Q: The target is Cystatin-A-like from Cyprinidae: MSNFGGWSDIKLFNPEVKRICFEVRPEIEKKIGTDFKIFIPVVYSSQLVAGKNYMFKVLVNVDGDGVCVHALIFQALPCDGGELIVTEIQYPKSVDDPLIPPEHLQK
The starting nanobody, numbered sequentially along its chain, is: QVQLQESGGGLVQAGGSLRLSCKASGITVNLYLVTWYRQAPGKERELVALILNDGSTYTVDSVKGRFTISRDNVQNTVYLEMNNLKPEDTAVYYCNAFDPLDNIHYWGQGTQVTVSS

Folding the sequences together gives this model.
């Protein structure tokens, strides 16, 4: 699938983005209401805004065909404190469900 | 053409060991999420162990401490070393390589493991 409104191509995690993903793990688990036994970052996309948006695909259950979370994260600019906020959760998702940003952020 | 060739299965006595191999051609195995699954007769297929592109591994609780997944990038091969085998480990074992960028799965043919008491 091609890029959506300033979002990057789908990418494999690197060490820096993986750290961000694990930092927001507790908030993702809290919003879903489950402590996942596994939490495996699979792929992500990012969008440069006044700060940065991330869309993460994370494998959280390996029974059967696998279950993922698709999570939208906002990272504030350093001058704004640099906080990470989980803004949207899509769960459950299939491993094969494409990682698609919310339509209001595709401009 | 992408192929995964599994080998190393067979008949073994309980308490014994086997090493399964999943040799890949047509892909570079360390760019994929590689998983060993197993399926016993009349049961659903279940994940046993996986290895990520960065070398991280996960092994299900039922085989933890007994099974080890590893990868040799020079040989383009993923291994499942199985120790202290039990009759309940009897199954056909499958290798799967998943490309999460394109959502494509490649499957091996399966190799039979039979553990006798």
């Amino acid at each position: 699938m091609s890029n959506f409104g300033g979002w990057s191509d789908i990418k494999l995690f690197n060490p820096e983005v993986k750290r961000i993903c694990f930092e927001v793990r507790p908030e993702i688990e809290k919003k879903i209401g489950t402590d996942f036994k596994i939490f495996i970052p699979v792929v992500y996309s990012s969008q440069l805004v006044a700060g940065k948006n991330y869309m993460f695909k994370v494998l959280v259950n390996v029974d059967g065909d696998g279950v993922c979370v698709h999570a939208l994260i906002f990272q504030a600019l350093p001058c704004d404190g640099g906080e990470l906020i989980v803004t949207e959760i899509q769960y459950p998702k299939s491993v094969d469900d494409p990682l698609i940003p919310p339509e209001h952020l595709q401009k | 053409q992408v192929q995964l060739q599994e080998s190393g299965g067979g008949l073994v006595q309980a308490g014994g060991s086997l090493r399964l191999s999943c040799k890949a051609s047509g892909i570079t195995v360390n760019l994929y999420l590689v998983t060993w699954y197993r399926q016993a007769p009349g049961k659903e297929r279940e994940l046993v162990a996986l290895i990520l592109n960065d070398g991280s591994t996960y092994t299900v609780d039922s085989v933890k401490g007994r099974f080890t997944i590893s990868r040799d990038n020079v040989q383009n091969t993923v291994y499942l070393e199985m120790n202290n085998l039990k009759p309940e480990d009897t199954a056909v074992y499958y290798c799967n390589a998943f490309d999460p960028l394109d959502n494509i799965h490649y499957w091996g043919q399966g190799t039979q493991v039979t553990v006798s008491s």

A: Every structure and change in binding here is computed, not measured.

Q: Before I put L52F, N53D and S56L on the order sheet, do they hurt binding?

A: Yes, predicted binding suffers badly. In the starting binder's CDR2, Leu52 rests against target Ile40, while Asn53 and Ser56 graze target Leu12 and Lys18. The variant has no reliable docked position, so contacts cannot explain the loss. The starting design remains the baseline.

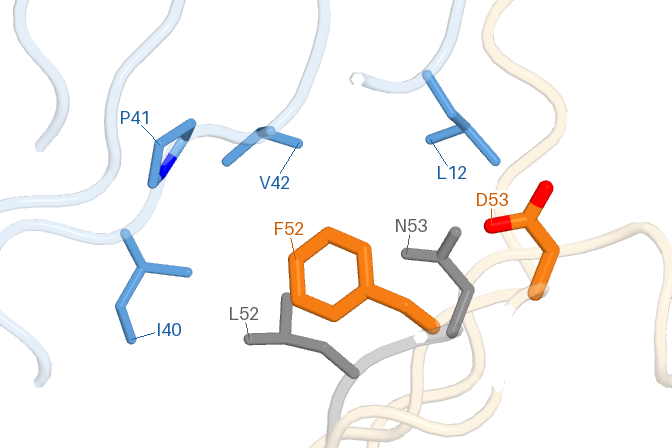
L52F and N53D near target Leu12, Ile40, Pro41 and Val42, with old side chains gray, new ones orange and target residues blue. Only one of the repeated predictions is pictured each time, with dashes for its possible hydrogen bonds; some don't hold up in repeat predictions, and the text doesn't count them.

Q: Is binding preserved with N53V and N103F?

A: No, it's predicted to be reduced, so neither is kept. Binder Val53 sits more closely against target Leu12, but Phe103 trades Asn103's hydrogen bond to the target's Asp96 backbone for contact with target Pro98. Binder Pro100 also loses target Val42. A phenyl ring cannot replace that hydrogen bond, which may contribute.

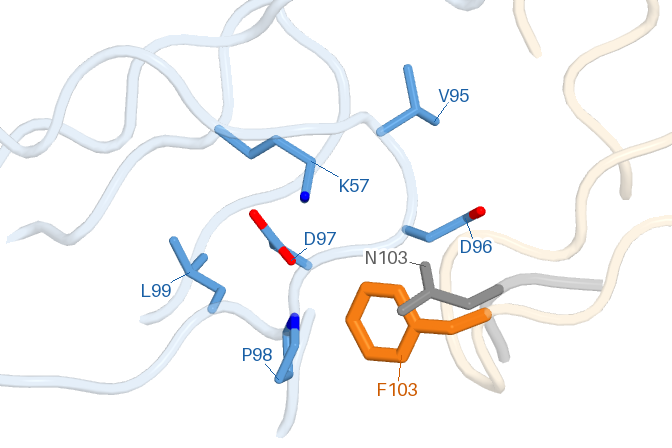
N103F beside target Val95, Asp96 and Pro98.

Q: What's the binding outcome of N53D, F98W and L101I?

A: A predicted improvement, and all three enter the baseline. In CDR3, the larger ring of Trp98 keeps phenylalanine's contact with target Val95 and also reaches target Val42. Binder Asp53 now lies against target Leu12, and Ile101 covers target Ile10, Lys11 and Leu12 as leucine does. Extra nonpolar coverage is a plausible reason, though no substitution is isolated.

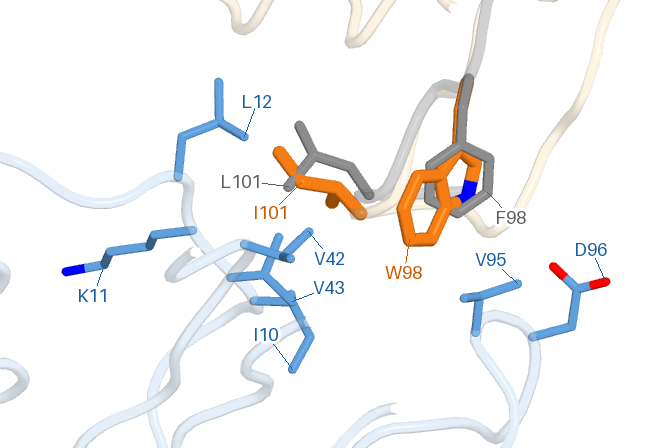
L101I and F98W with target Ile10, Lys11, Leu12, Val42 and Val95.

Q: Do L50M, Y58L and I101A hurt binding?

A: Yes, modelled binding suffers, and the baseline stands. Binder Met50 shifts from target Ile40 to Leu59, and Leu58 exchanges target Ile38 for Ile40 while keeping Val62. Binder Ala101 retains only target Ile10. Its methyl group is probably too small for that loop, even with binder Pro100 picking up target Leu12.

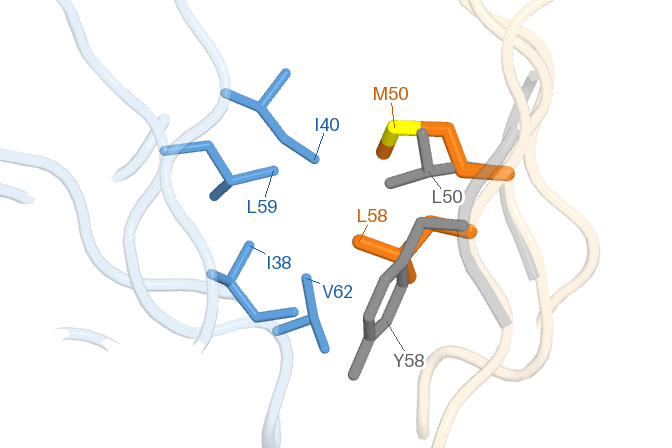
Y58L and L50M among target Ile38, Ile40, Leu59 and Val62.

Q: Does binding survive L33M, Y58I and N103D?

A: No, it's predicted to fall sharply, and no dependable complex emerges. In the baseline, Leu33 brushes target Val42, Tyr58 lies on target Ile38 and Val62, and Asn103 hydrogen-bonds to the target's Asp96 backbone. Removing the ring or putting a negative charge beside that aspartate could be costly. None carries forward.

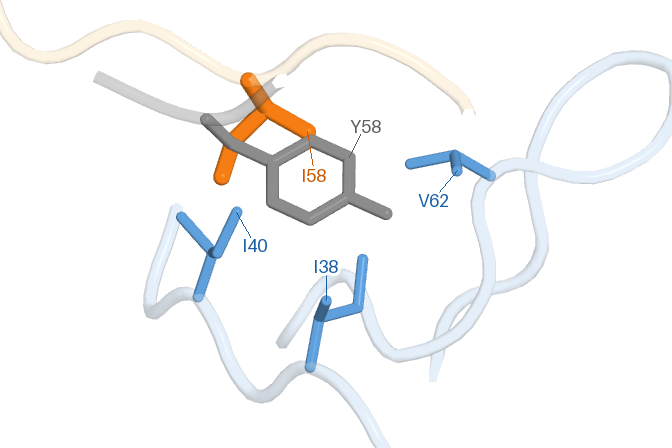
Y58I near target Ile38, Ile40 and Val62.

Q: What comes of W98V, I101V and N103K?

A: A large predicted reduction, so all are dropped. The valines shorten two binder side chains, one spanning target Val42 and Val95, the other covering target Ile10 through Leu12. Lysine replaces the hydrogen-bond partner of target Asp96. CDR3 may lose too much of its fit, but the new contacts are too uncertain to read.

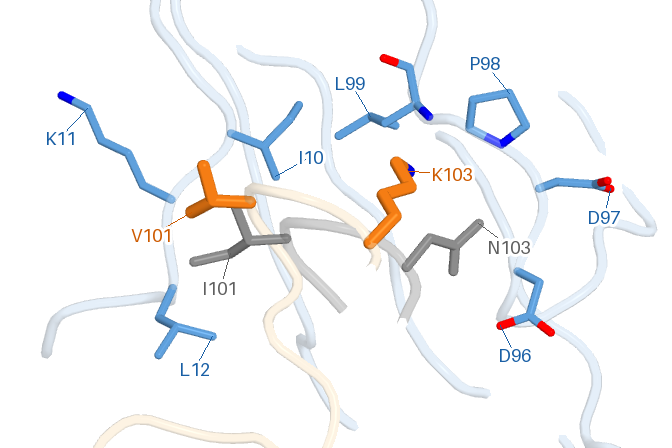
N103K and I101V with target Ile10, Lys11, Leu12 and Asp96.

Q: Before I order S56L with I104R, does that pair hurt binding?

A: Yes, binding is expected to suffer, and the baseline is unchanged. Neither binder position holds a stable contact with the target before or after, so the contacts leave this result unexplained.

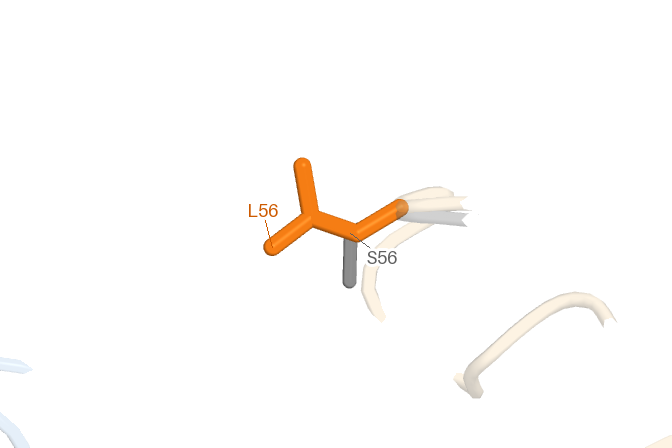
S56L, with no target residue near enough to draw.

Q: Is binding preserved in the L33E, Y58M and H105R variant?

A: No, it's greatly reduced in the prediction, with no trustworthy placement of the binder. Glu33 brings charge to a binder position near the nonpolar target Val42, Met58 removes the ring lying on target Ile38 and Val62, and Arg105 replaces a histidine hydrogen-bonded to target Asp96. Any could matter, and none is kept.

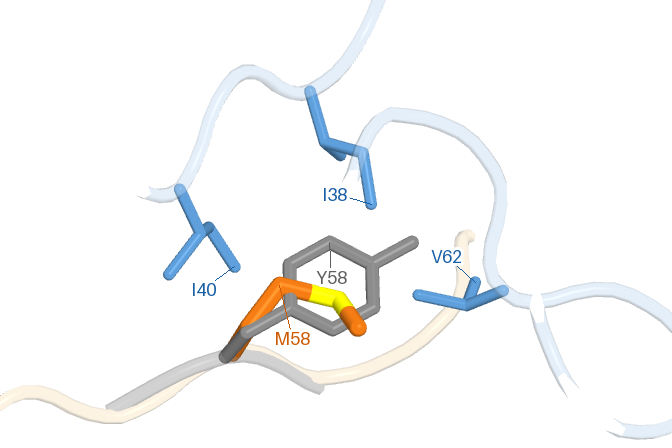
Y58M beside target Ile38, Ile40 and Val62.

Q: How does binding fare with L50K, P100V and I101W?

A: It drops steeply in the prediction, so the baseline stays. Binder Leu50, against target Ile40, becomes charged. Binder Pro100, against target Val42 and Val43, loses its rigid ring, and Ile101, on the target's Ile10 loop, becomes much bulkier. These nonpolar patches may not tolerate such changes, though there is no credible bound structure to inspect.

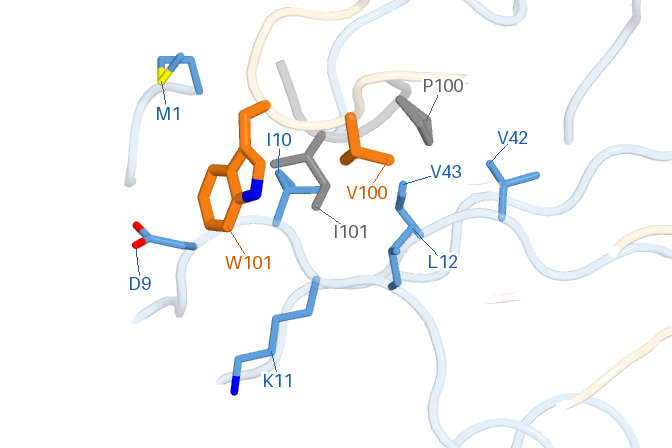
I101W and P100V near target Ile10, Lys11, Leu12, Val42 and Val43.

Q: Would L52F, G55D and S56L hurt binding?

A: No, they're actually predicted to help, and this becomes the baseline. Binder Phe52 reaches target Val42 as well as Ile40, and Leu56 begins to brush target Ile40. Binder Asp55 has no stable contact, but Asp53 gains a salt bridge to target Lys18. Broader packing and charge pairing may explain the gain. L52F, N53D and S56L together fare badly without Trp98 and Asp55, so context appears to matter.

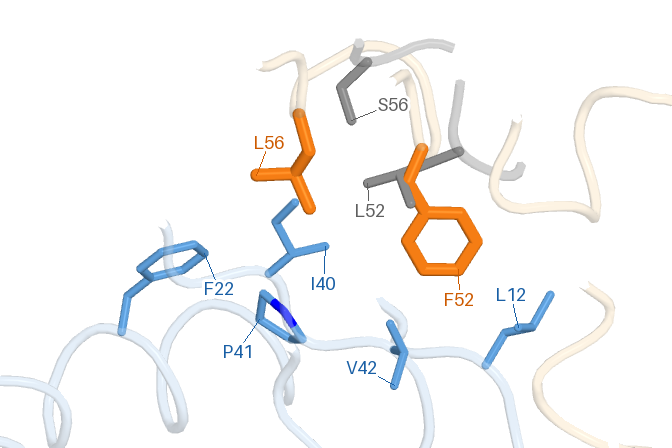
L52F and S56L with target Phe22, Ile40, Pro41 and Val42.

Q: Does binding hold up with L33F, L56M and I101L?

A: No, computed binding is reduced, and none is retained. Binder Phe33 settles against target Ile40 and Val42, Met56 reaches target Phe22, Ile40 and Pro41, and Leu101 adds target Ile10, which isoleucine misses in this baseline. However, binder Phe52 loses target Val42, perhaps through competition between the rings. More contact need not mean a better fit.

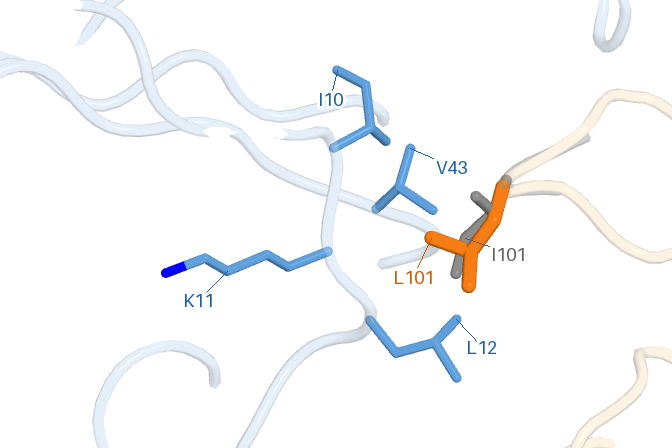
I101L beside target Ile10, Lys11, Leu12 and Val43.

Q: What's the outcome of F52M, L56D and W98Y?

A: A large reduction in predicted binding, leaving the baseline in place. Binder Met52 and Tyr98 both lose target Val42, although the tyrosine hydrogen-bonds to the target's Val95 backbone. Binder Asp56 takes over the salt bridge to target Lys18 from Asp53, and binder Ile101 loses target Leu12. The new polar contacts apparently fail to repay the lost packing.

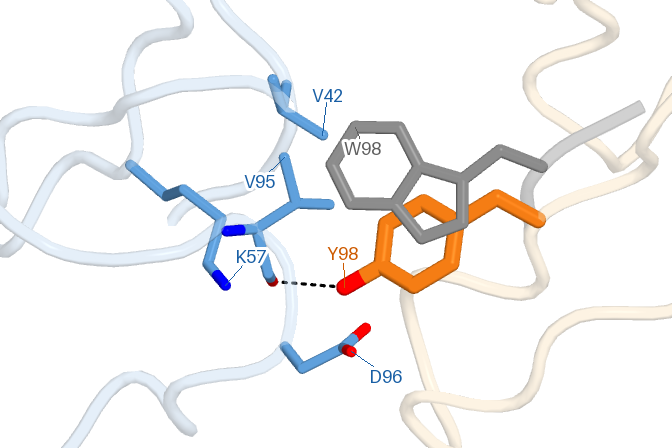
W98Y among target Val42, Lys57, Val95 and Asp96.

Q: Before D54E and T57F go on the order sheet, do they hurt binding?

A: No, they improve predicted binding, and both join the baseline. Binder position 54 has no lasting contact either way, and Phe57 only skims target Ile40. The benefit may be indirect, through the shape of CDR2: binder Leu56 gains contact with target Pro41, and binder Tyr58 with target Lys37.

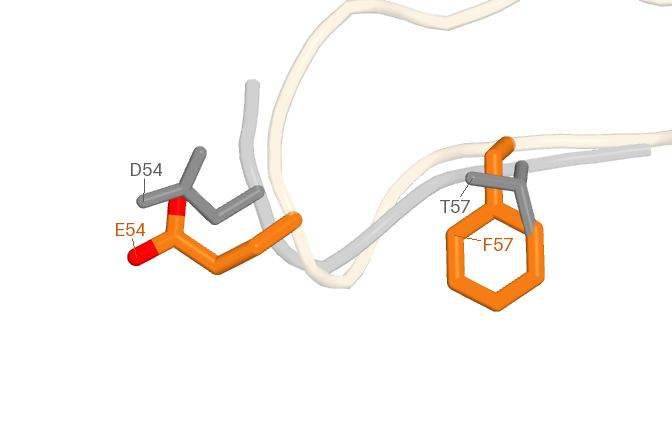
D54E and T57F, with no target residue close enough to show.

Q: Is binding preserved with D55S, L56Y and Y58W?

A: No, it's predicted to weaken, so these are left out. In this baseline, binder Asp55 forms a salt bridge with target Lys18, which neutral serine cannot do. Binder Tyr56 loses leucine's contact with that lysine, and Trp58 loses target Lys37. The salt bridge from binder Asp61 to target Lys37 also goes, while binder Leu50 moves from target Ile40 to Val62. Looser engagement of both lysines is a likely cost.

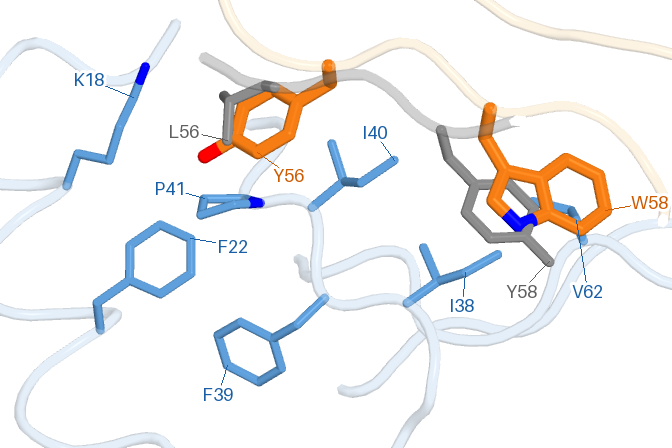
L56Y and Y58W near target Lys18, Phe22, Ile38, Ile40 and Val62.

Q: What happens to binding with F52M, Y58F and I101Q?

A: It declines in the prediction, and the baseline holds. Binder Met52 gives up target Val42, and Phe58, lacking the hydroxyl, gives up target Lys37. Binder Gln101 hydrogen-bonds to the target's Ile10 backbone but leaves its Lys11 and Leu12. Again, a new hydrogen bond seems insufficient to offset lost packing.

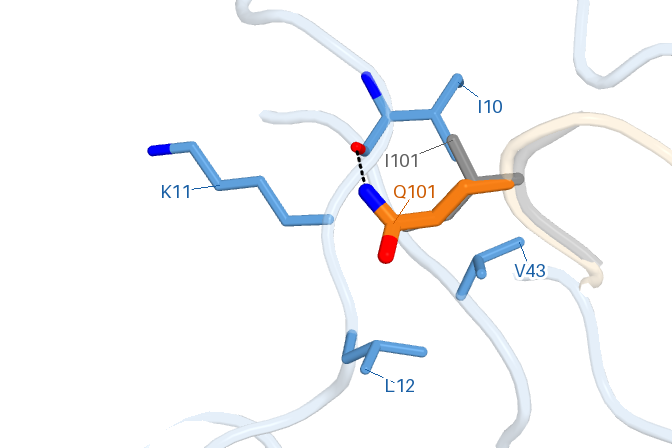
I101Q with target Ile10, Lys11, Leu12 and Val43.

Q: Do L33I, F52L and I101L harm binding?

A: Yes, predicted binding suffers greatly, so none is adopted. Binder Ile33 gains target Val42 and Leu101 keeps isoleucine's partners, but Leu52 merely grazes target Ile40 and Pro41. Binder Leu31 also loses target Leu12, and Tyr58 loses target Lys37. Removing the ring from the target's strand plausibly contributes.

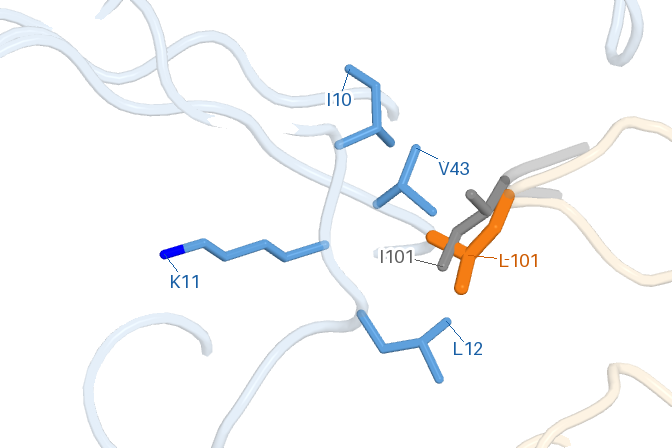
I101L near target Ile10, Lys11, Leu12 and Val43.

Q: Is binding maintained with N30D and I101L?

A: No, it's expected to be weaker, and the baseline stays. Binder position 30 has no consistent target contact in either form. Binder Leu101 still covers target Ile10, Lys11 and Leu12, yet binder Tyr58 loses target Lys37. The local contacts don't explain the decline.

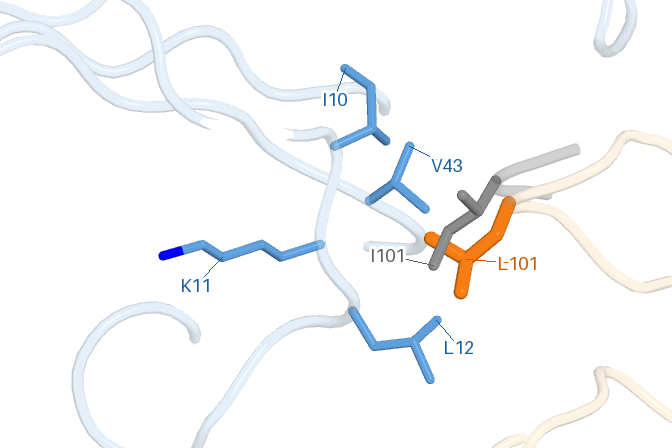
I101L alongside target Ile10, Lys11, Leu12 and Val43.

Q: What's the binding outcome of T28N and I101L?

A: A predicted reduction, so neither is kept. Binder position 28 makes no stable contact before or after, Leu101 keeps the same partners, and Tyr58 again loses target Lys37. The repetition suggests that isoleucine's branching suits position 101 better, although I101L never appears alone.

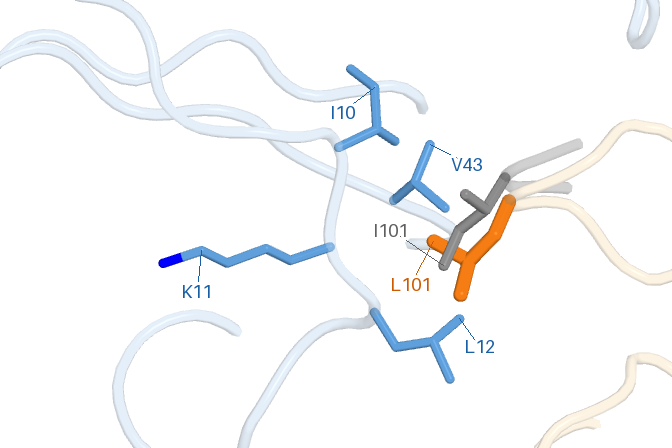
I101L and the nearby target Ile10, Lys11, Leu12 and Val43.

Q: Which design is best overall?

A: The one carrying L52F, N53D, D54E, G55D, S56L, T57F, F98W and L101I. It is predicted to bind far better than the start, with a confidently modelled interface.

Its sequence is: QVQLQESGGGLVQAGGSLRLSCKASGITVNLYLVTWYRQAPGKERELVALIFDEDLFYTVDSVKGRFTISRDNVQNTVYLEMNNLKPEDTAVYYCNAWDPIDNIHYWGQGTQVTVSS

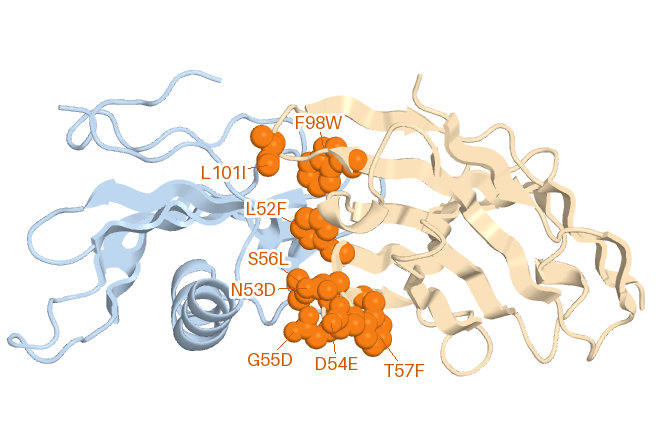
The whole final complex, with the target pale blue, the binder pale orange and side chains that differ from the start as orange spheres.

Q: What does this target want from a binder?

A: The predictions favor nonpolar coverage of the target strand from Ile40 to Val43, supplied by binder Leu50, Phe52, Leu56, Trp98 and Pro100. The aromatic rings at 52 and 98 both reach target Val42, and the tryptophan also covers target Val95. On the target's loops, binder Ile101 covers target Ile10 through Leu12, helped by binder Leu31, while binder Tyr58 spans target Lys37, Ile38 and Val62, helped by binder Leu47.

They also favor acidic partners for the target's lysines, with binder Asp53 and Asp55 at Lys18 and binder Asp61 at Lys37, plus a neutral binder Asn103 beside target Asp96. They disfavor designs that shrink binder positions 52, 98 or 101, put leucine at 101, replace Tyr58 or Asn103, or add charge at 33 or 50. Because the substitutions come in groups, each of these preferences remains an inference.